Researcher: How can one small protein satisfy exposed strand edges, which need hydrogen-bond partners, while covering greasy patches ringed by charges? That is the problem posed by this thiol-disulfide isomerase or thioredoxin from Tenacibaculum.

The target sequence is: MKRILVFTALLTVSSLLKAQTVVYTSNGNEMMSELSFKKERDIIKKKFSKIFKKEMFVGTKIKKIERRNDSIIHFISFDVKDKKSKKSKMESLLGKEFPNFKFKDITGKEISLESLKGKPTLINFWFTKCPPCIDEMPHLNKLKKKYNNSMNFISMTYENKDAVNKFLSKKEFNFKHIVDVKEFTDKLEIESFPLNVFLDENLKIKVLESGLPYQRVNGKMVIKSADSFEDIIKTLNIK

The starting 77-residue minibinder is: MKKKGLEIVMKVSYLPSGKAKVKLTIKTPFIDIEVPLPEDPKGKDDDDLDDEEVQKEFNKFLDEIQDLVEEFYEEEE

Modelled complex:
């Protein structure tokens, strides 16, 4: 009887300690096990070190993390670099509430993190002399026009009001603009632009994206569409 | 079975200093691969990227990367 009870207790404890499986993907269509992920990372390192004729390193760039019943899905890309890299500050905040803030927009109206609650939010980090920031603005304006009733669209820049007003006199960017936030962007360690941060209705950081991708069209690199961002927006609006 | 053709897109970011960072994203069935350019086009002499010869070398590099990655995934079948 004691041997049977011990065996039953061990089985019960084993069941309670069952961990979720970690899987890796970029788009959710095909999943890679952790073992396969590690093998592929090593193969990519070898292949690209050969192409670049020097030791290359392969990190991960984390876009989002989803938790499901049996698995934790890491949405990532392999990031080939000349040097080893760390997880960014913003990547460490995935799944967490966005850092608190209370600022005035360029018109003098107050925008706080709390005021965004109840709708998903796109926060675009940019500056006026950022060509990829400028190139994506027509596409972002179109997204805002389509989804403005169901989503918040705000921008943040370390630049001052005068610089942004001068820029807006020449270029259309139809977001609500927050300026003079260098201390905030420094705290978040945002060093490269654009950065697009997608929050859910509960102010959790759900997706991190750099800019919209350029595609080759008739031998030229252009931003063809905002489809990748629109897919994110649609997902955030499904409850 | 033969894998679907690979798509390559380009992502560009800028530092406040005006330095550009260019990455190629090679779309794969599983995990995308972000690769730096072998020679930074912006750092070459801050000239126009529309130079016809620079464009040819860039396109040649894209084709080499695409061929290598396609060969890589075909070998796993």
């Amino acid at each position: 009887m004691k041997r049977i009870l011990v065996f039953t207790a061990l089985l019960t404890v084993s069941s309670l300690l069952k961990a979720q499986t970690v899987v890796y993907t970029s788009n959710g269509n095909e999943m890679m096990s952790e073992l396969s992920f590690k093998k592929e990372r090593d193969i990519i390192k070898k292949k690209f070190s050969k192409i670049f004729k020097k030791e290359m390193f392969v990190g991960t760039k984390i876009k989002k993390i989803e938790r499901r019943n049996d698995s934790i899905i890491h949405f990532i890309s392999f990031d080939v670099k000349d040097k080893k890299s760390k997880k960014s500050k913003m990547e460490s905040l995935l799944g967490k509430e966005f850092p608190n803030f209370k600022f005035k927009d360029i018109t003098g109206k107050e925008i706080s993190l709390e005021s965004l609650k109840g709708k998903p939010t796109l926060i675009n980090f940019w500056f006026t002399k950022c060509p990829p920031c400028i190139d994506e603005m027509p596409h972002l304006n179109k997204l805002k026009k389509k989804y403005n009733n169901s989503m918040n669209f705000i921008s943040m820049t370390y630049e001052n009001k005068d610089a942004v007003n001068k820029f807006l006199s020449k270029k259309e960017f139809n977001f609500k603009h927050i300026v003079d936030v260098k201390e905030f962007t420094d705290k978040l360690e945002i060093e490269s632009f654009p950065l697009n941060v997608f929050l859910d209705e509960n102010l959790k950081i759900k997706v991190l994206e750099s800019g919209l991708p350029y595609q080759r069209v008739n031998g030229k690199m252009v931003i063809k569409s905002a489809d990748s961002f629109e897919d994110i927006i649609k997902t955030l609006n499904i409850k | 079975m033969k894998k679907k053709g690979l798509e390559i897109v380009m992502k560009v970011s800028y530092l406040p200093s005006g330095k550009a960072k260019v990455k190629l994203t090679i779309k794969t069935p599983f995990i995308d691969i972000e690769v730096p350019l072998p020679e930074d086009p912006k750092g070459k002499d801050d000239d126009d990227l529309d130079d016809e010869e620079v464009q040819k070398e860039f396109n040649k590099f894209l084709d080499e990367i695409q061929d290598l990655v396609e060969e890589f995934y075909e070998e796993e079948e």

Modeller: All structures and binding effects here are predictions, plausible estimates rather than measurements. Binder strand 1 pairs with the backbone of target F193 and Y214, and strand 3 with target F78 and V80. The binder's helix covers a hydrophobic patch around target F48, I51 and F52.

Researcher: What does V9L+V12I+P16F do in the binder?

Modeller: It is predicted to impair binding, so the start remains the parent sequence. The enlarged strand 1 residues keep their partners, and loop residue F16 adds target E191 to Y158 and F193. Meanwhile, the helix loses contacts with target I43, F48 and I51. Extra bulk may disturb the overall fit, but no single swap can be blamed.

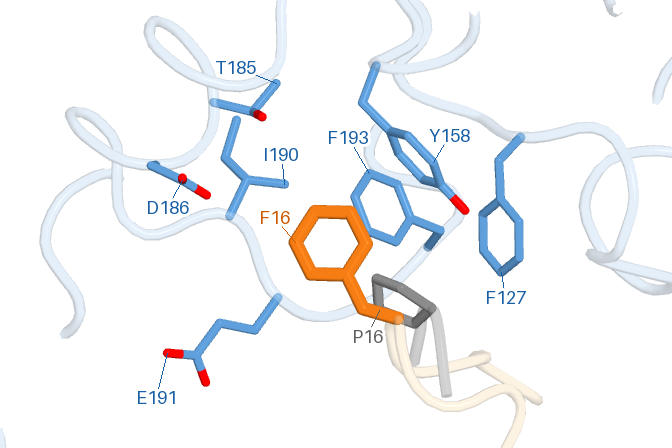
P16F is shown near target Y158, E191 and F193, with the old side chain gray, the new one orange and target residues blue. Only one of the repeated predictions is pictured each time, with dashes for its possible hydrogen bonds; only those that persist from model to model count as bonds in the text.

Researcher: And Y14M+L15M+Y73F?

Modeller: Computed binding is about the same, and the variant is not kept. On strand 1, M14 preserves the backbone bond to target F193 and the packing against F127, P131 and P132, adding C130. The ring therefore seems dispensable. Binder position 15 still only grazes the target, and helix position 73 makes no lasting contact.

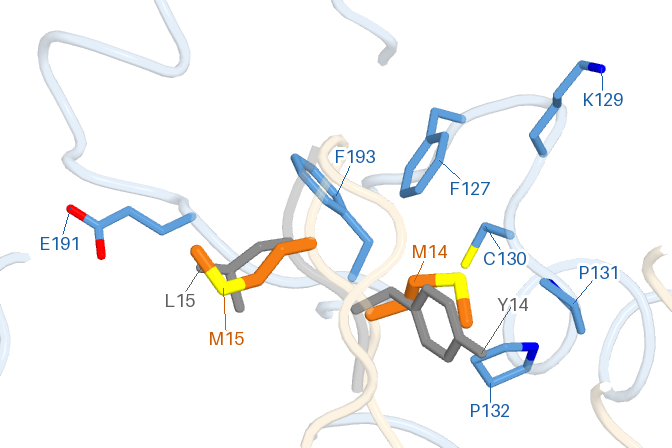
Y14M and L15M appear beside target F127, C130, P131, P132 and F193.

Researcher: What about P38F alone?

Modeller: Predicted affinity hardly moves, so the parent sequence stays. This strand 3 proline rests against target F52, whereas phenylalanine finds no stable partner. A larger hydrophobic side chain does not automatically bury more surface.

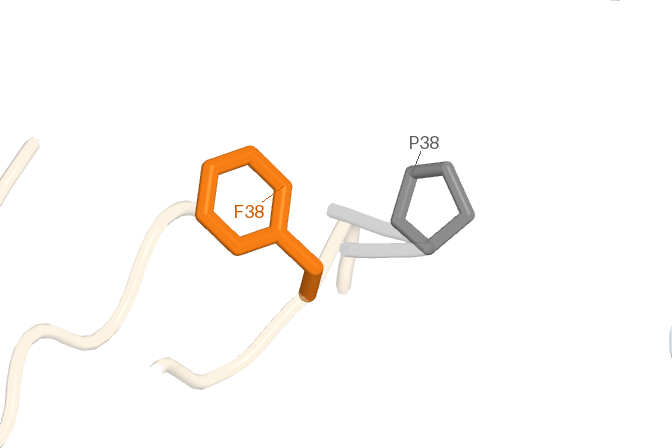
P38F is shown with the old binder overlaid on the new pose and no target residue close enough to draw.

Researcher: How does E7D+F61Y+L62T fare?

Modeller: No real change in affinity is expected, and it is set aside. The shorter D7 on strand 1 loses the hydrogen bond to target Q215. In the helix, Y61 gives up target F52, while T62 gains a hydrogen bond to target R216. These changes may offset each other.

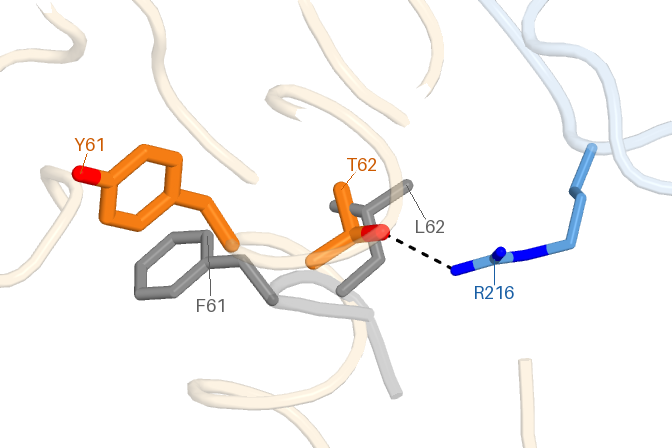
F61Y and L62T appear with target R216, the old binder overlaid on the new pose.

Researcher: What comes of M10I+Y14L+P36N?

Modeller: Computed binding stays level, leaving the parent sequence in place. I10 and L14 keep their backbone bonds but shed some packing, although L14 picks up target C130. On strand 3, N36 trades packing against target F52 and V80 for hydrogen bonds to D79 and V80. The preserved strand pairing may explain the tolerance.

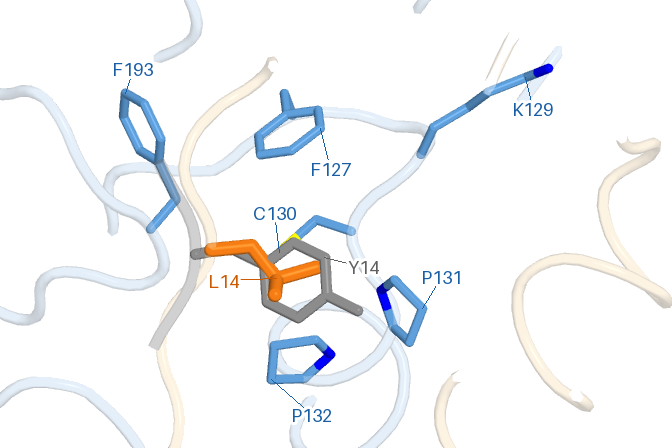
Y14L is shown among target F127, C130, P131, P132 and F193.

Researcher: And F30Y+N59L+I65V?

Modeller: This variant is predicted to bind about as well, and is not adopted. Loop residue Y30 adds target M31 to E30 and M32. In the helix, leucine cannot make asparagine's hydrogen bond to target R216, and the shorter V65 reaches target F48 but no longer I51.

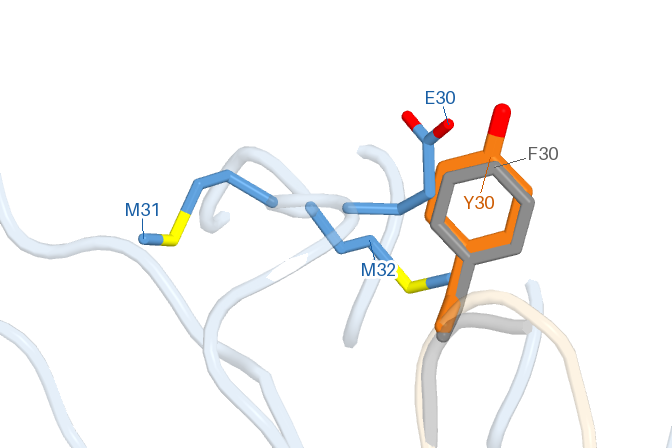
F30Y appears beside target E30, M31 and M32.

Researcher: What happens with M10F+L15P+P16G?

Modeller: Computed binding goes down, so these swaps are dropped. The binder shifts: F10 still touches target Y214 but loses the backbone bond to it and the contact with M221, while G16 lets go of target Y158 and F193. Proline lacks a backbone hydrogen-bond donor and glycine adds flexibility, so they may unsettle strand 1, though their effects cannot be separated from M10F.

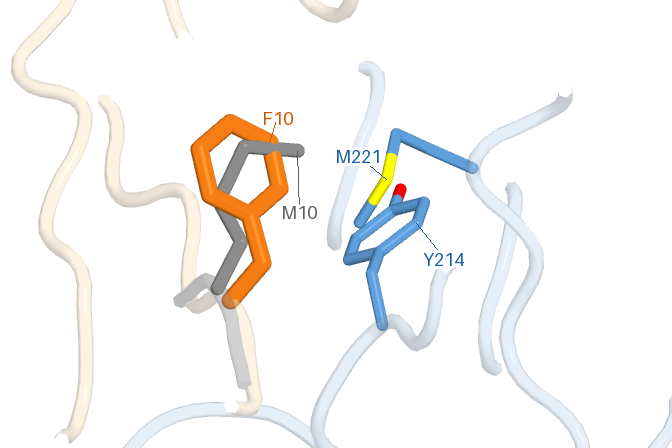
M10F is shown with target Y214 and M221.

Researcher: How about E34Y+P36V+F72Q?

Modeller: Expected affinity is much the same, and the parent sequence stands. On strand 3, Y34 loses a salt bridge to target K61 but removes a negative charge near target D79, keeping its backbone pairing. V36 gains a backbone bond to target V80, and helix residue Q72 hydrogen-bonds to target E40 while leaving K47.

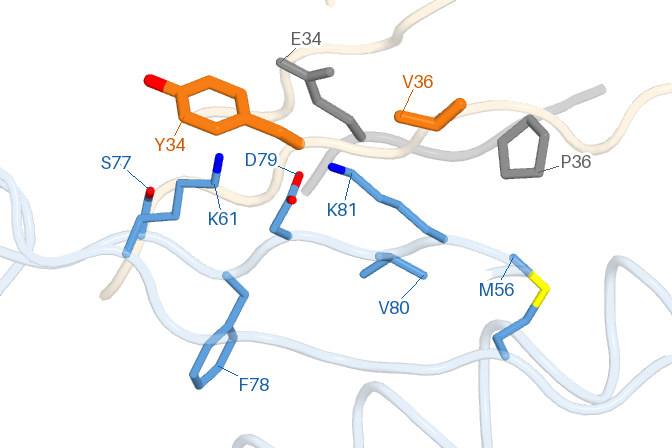
E34Y and P36V appear with target K61, S77, D79, V80 and K81.

Researcher: What does F72L do?

Modeller: It is predicted to improve binding, and this variant becomes the parent sequence. Leucine keeps target E40 and I43 and exchanges K47 for I44. Elsewhere, binder V35 gains target V80, though some other contacts disappear. A smaller nonpolar side chain may fit this target helix better than a ring. Glutamine appeared only with other swaps, so that comparison is uncertain.

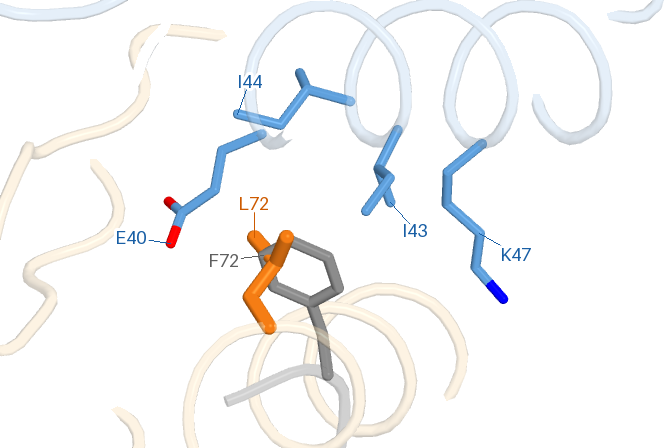
F72L is shown against target E40, I43, I44 and K47.

Researcher: And V54A?

Modeller: It makes little difference to computed binding and is not retained. Neither side chain at this helix position holds a steady contact with the target.

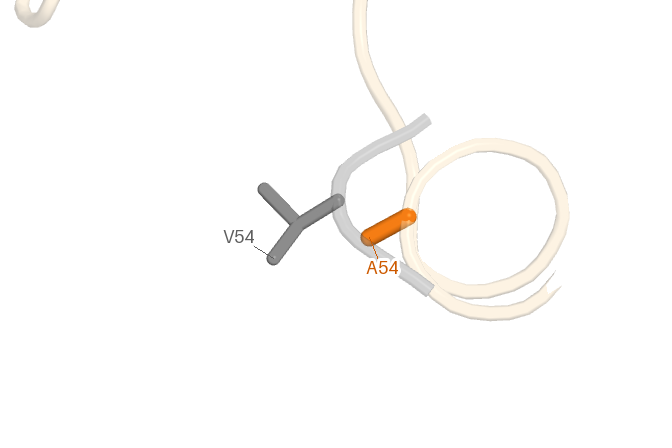
V54A is shown with no target residue near enough to draw.

Researcher: What about S13T+P36D+F58W?

Modeller: The combination is expected to enhance affinity, and all three swaps carry forward. On strand 1, threonine's extra methyl may help it settle against target S192 and F193, which serine only brushes. D36 leaves target F52, bonds to the V80 backbone and touches K81, despite the nearby negative D79. Asparagine and valine also make that backbone bond in variants with no gain, so it is an incomplete explanation. Helix position 58 has no steady contact before or after.

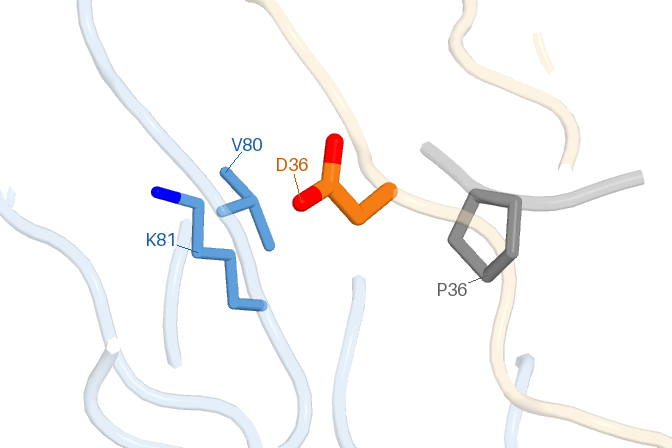
P36D appears beside target V80 and K81, the old binder overlaid on the new pose.

Researcher: How does Y14L+L15K+P38E fare?

Modeller: It is predicted to boost binding, giving a new parent sequence. L14 exchanges target P131 for C130, and K15 now rests against target S192. E38 replaces proline's packing with backbone hydrogen bonds to target K54 and D82 and a salt bridge to K83. Binder T13 also gains a hydrogen bond to target S192. An acid plausibly suits those lysines, but no swap is isolated here, and Y14L also appears in an earlier neutral variant.

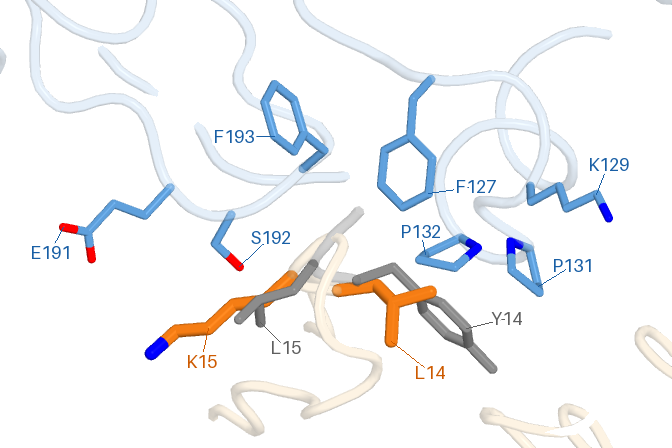
Y14L and L15K are shown with target F127, P132, S192 and F193.

Researcher: And T13D?

Modeller: Computed binding holds roughly steady, so threonine stays. Aspartate keeps the hydrogen bond to target S192 and the packing against F193 and S210, losing P194. Either small polar side chain seems to serve.

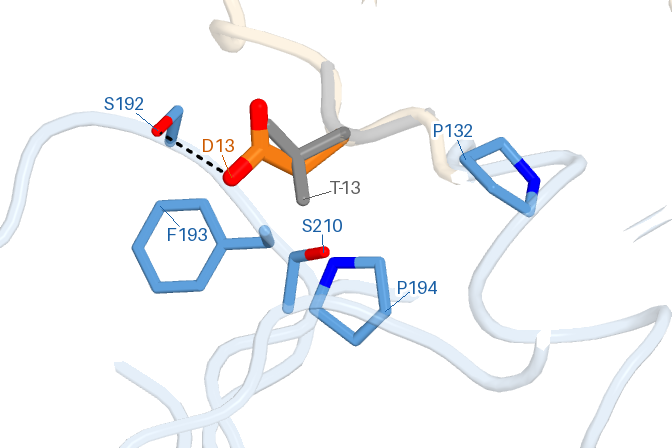
T13D appears among target S192, F193, P194 and S210.

Researcher: What does L62F do?

Modeller: It is expected to reduce affinity sharply, and leucine stays. In the parent sequence, this helix residue nestles against target Y214 and M221. Phenylalanine keeps M221 but moves from Y214 to R216. Although some contacts form elsewhere, binder T13 loses its bond to target S192, and binder P16 loses target F127. Since the smaller threonine is tolerated in an earlier combination, the ring may be too bulky, displacing strand 1.

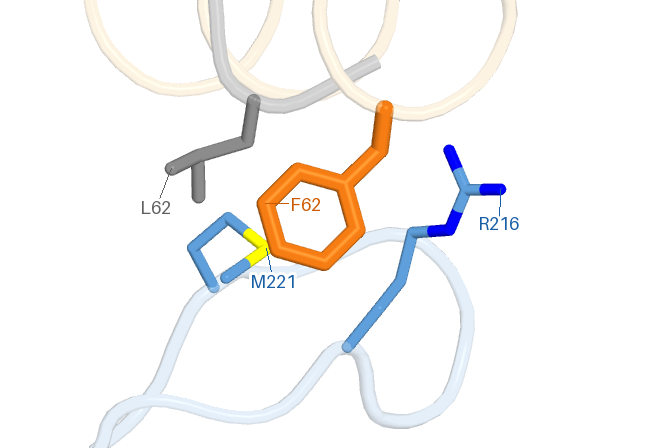
L62F is shown with target R216 and M221, the old binder overlaid on the new pose.

Researcher: How about F30R?

Modeller: Predicted binding is essentially unchanged, and the swap is left out. Arginine still lies against target E30 and adds salt bridges to it and target E40. Such pairs on a loop may barely repay the cost of shedding water.

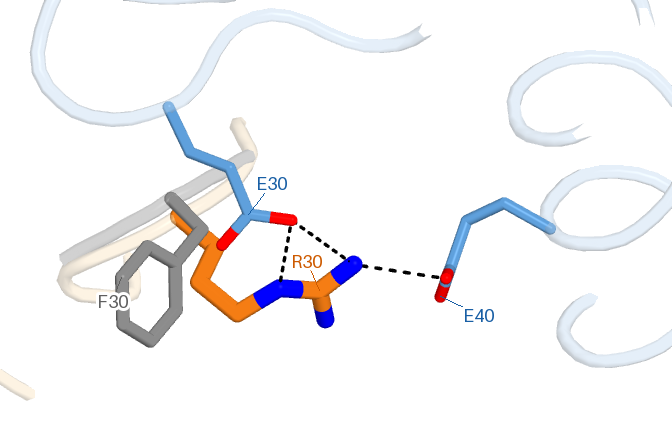
F30R appears with target E30 and E40.

Researcher: And I31L+L68K+E74A?

Modeller: Affinity is expected to stay similar, so the parent sequence is kept. On strand 3, L31 retains target E40 but trades I44 and F78 for M32. In the helix, K68 touches target I51 and F52 as leucine does, presumably through its hydrocarbon stem. Binder position 74 has no steady partner either way.

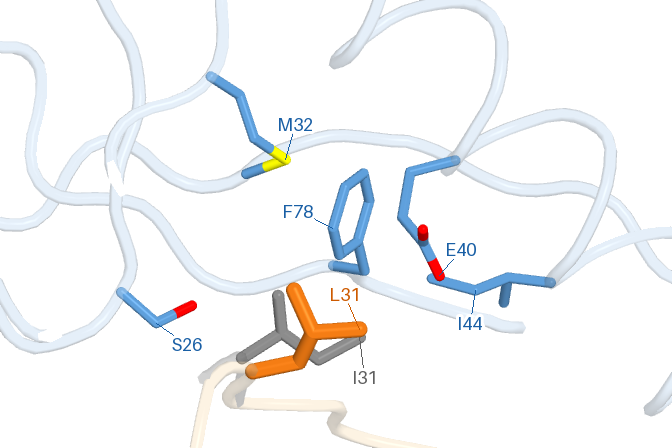
I31L is shown near target M32, E40, I44 and F78.

Researcher: Which design comes out best overall?

Modeller: The one carrying S13T+Y14L+L15K+P36D+P38E+F58W+F72L. Its computed binding is far better than the start's, and its interface is confidently predicted.

Its sequence is: MKKKGLEIVMKVTLKPSGKAKVKLTIKTPFIDIEVDLEEDPKGKDDDDLDDEEVQKEWNKFLDEIQDLVEELYEEEE

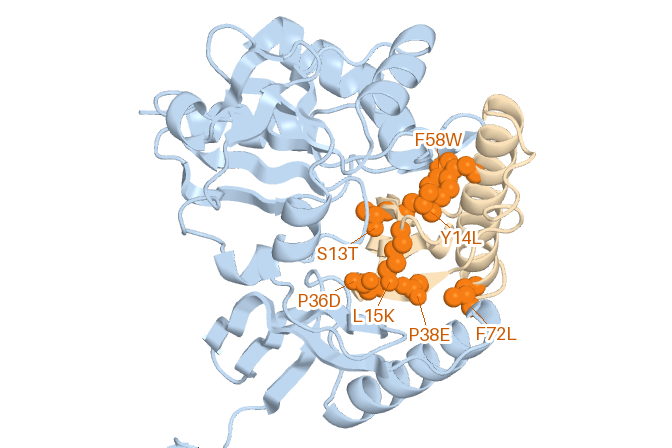
The whole final complex shows the target in pale blue, the binder in pale orange and side chains that differ from the start as orange spheres.

Researcher: What does this target want from a binder?

Modeller: The predictions favor backbone pairing at both edges: binder M10 and L14 with target Y214 and F193, and binder D32, E34 and D36 with target F78, V80 and D82. On strand 1, they favor a small polar residue at 13 beside target S192, and a hydrophobic one at 14 against target F127 and P132.

Nonpolar binder residues I33, V35, L37 and L72 cover the patch around target F48 and F52. Leucine suits binder position 62, and in the final model W58 lies against target P131 and P132 and hydrogen-bonds to Y214. Complementary charges line the rim: binder K11 meets target E209, binder E38 meets target K83, and the helix's acids meet target R216.

The predictions argue most clearly against phenylalanine at binder position 62. More tentatively, they discourage enlarging positions 9, 12 and 16 together, or combining a ring at 10 with proline and glycine at 15 and 16. Extra salt bridges from position 30 bring no predicted gain.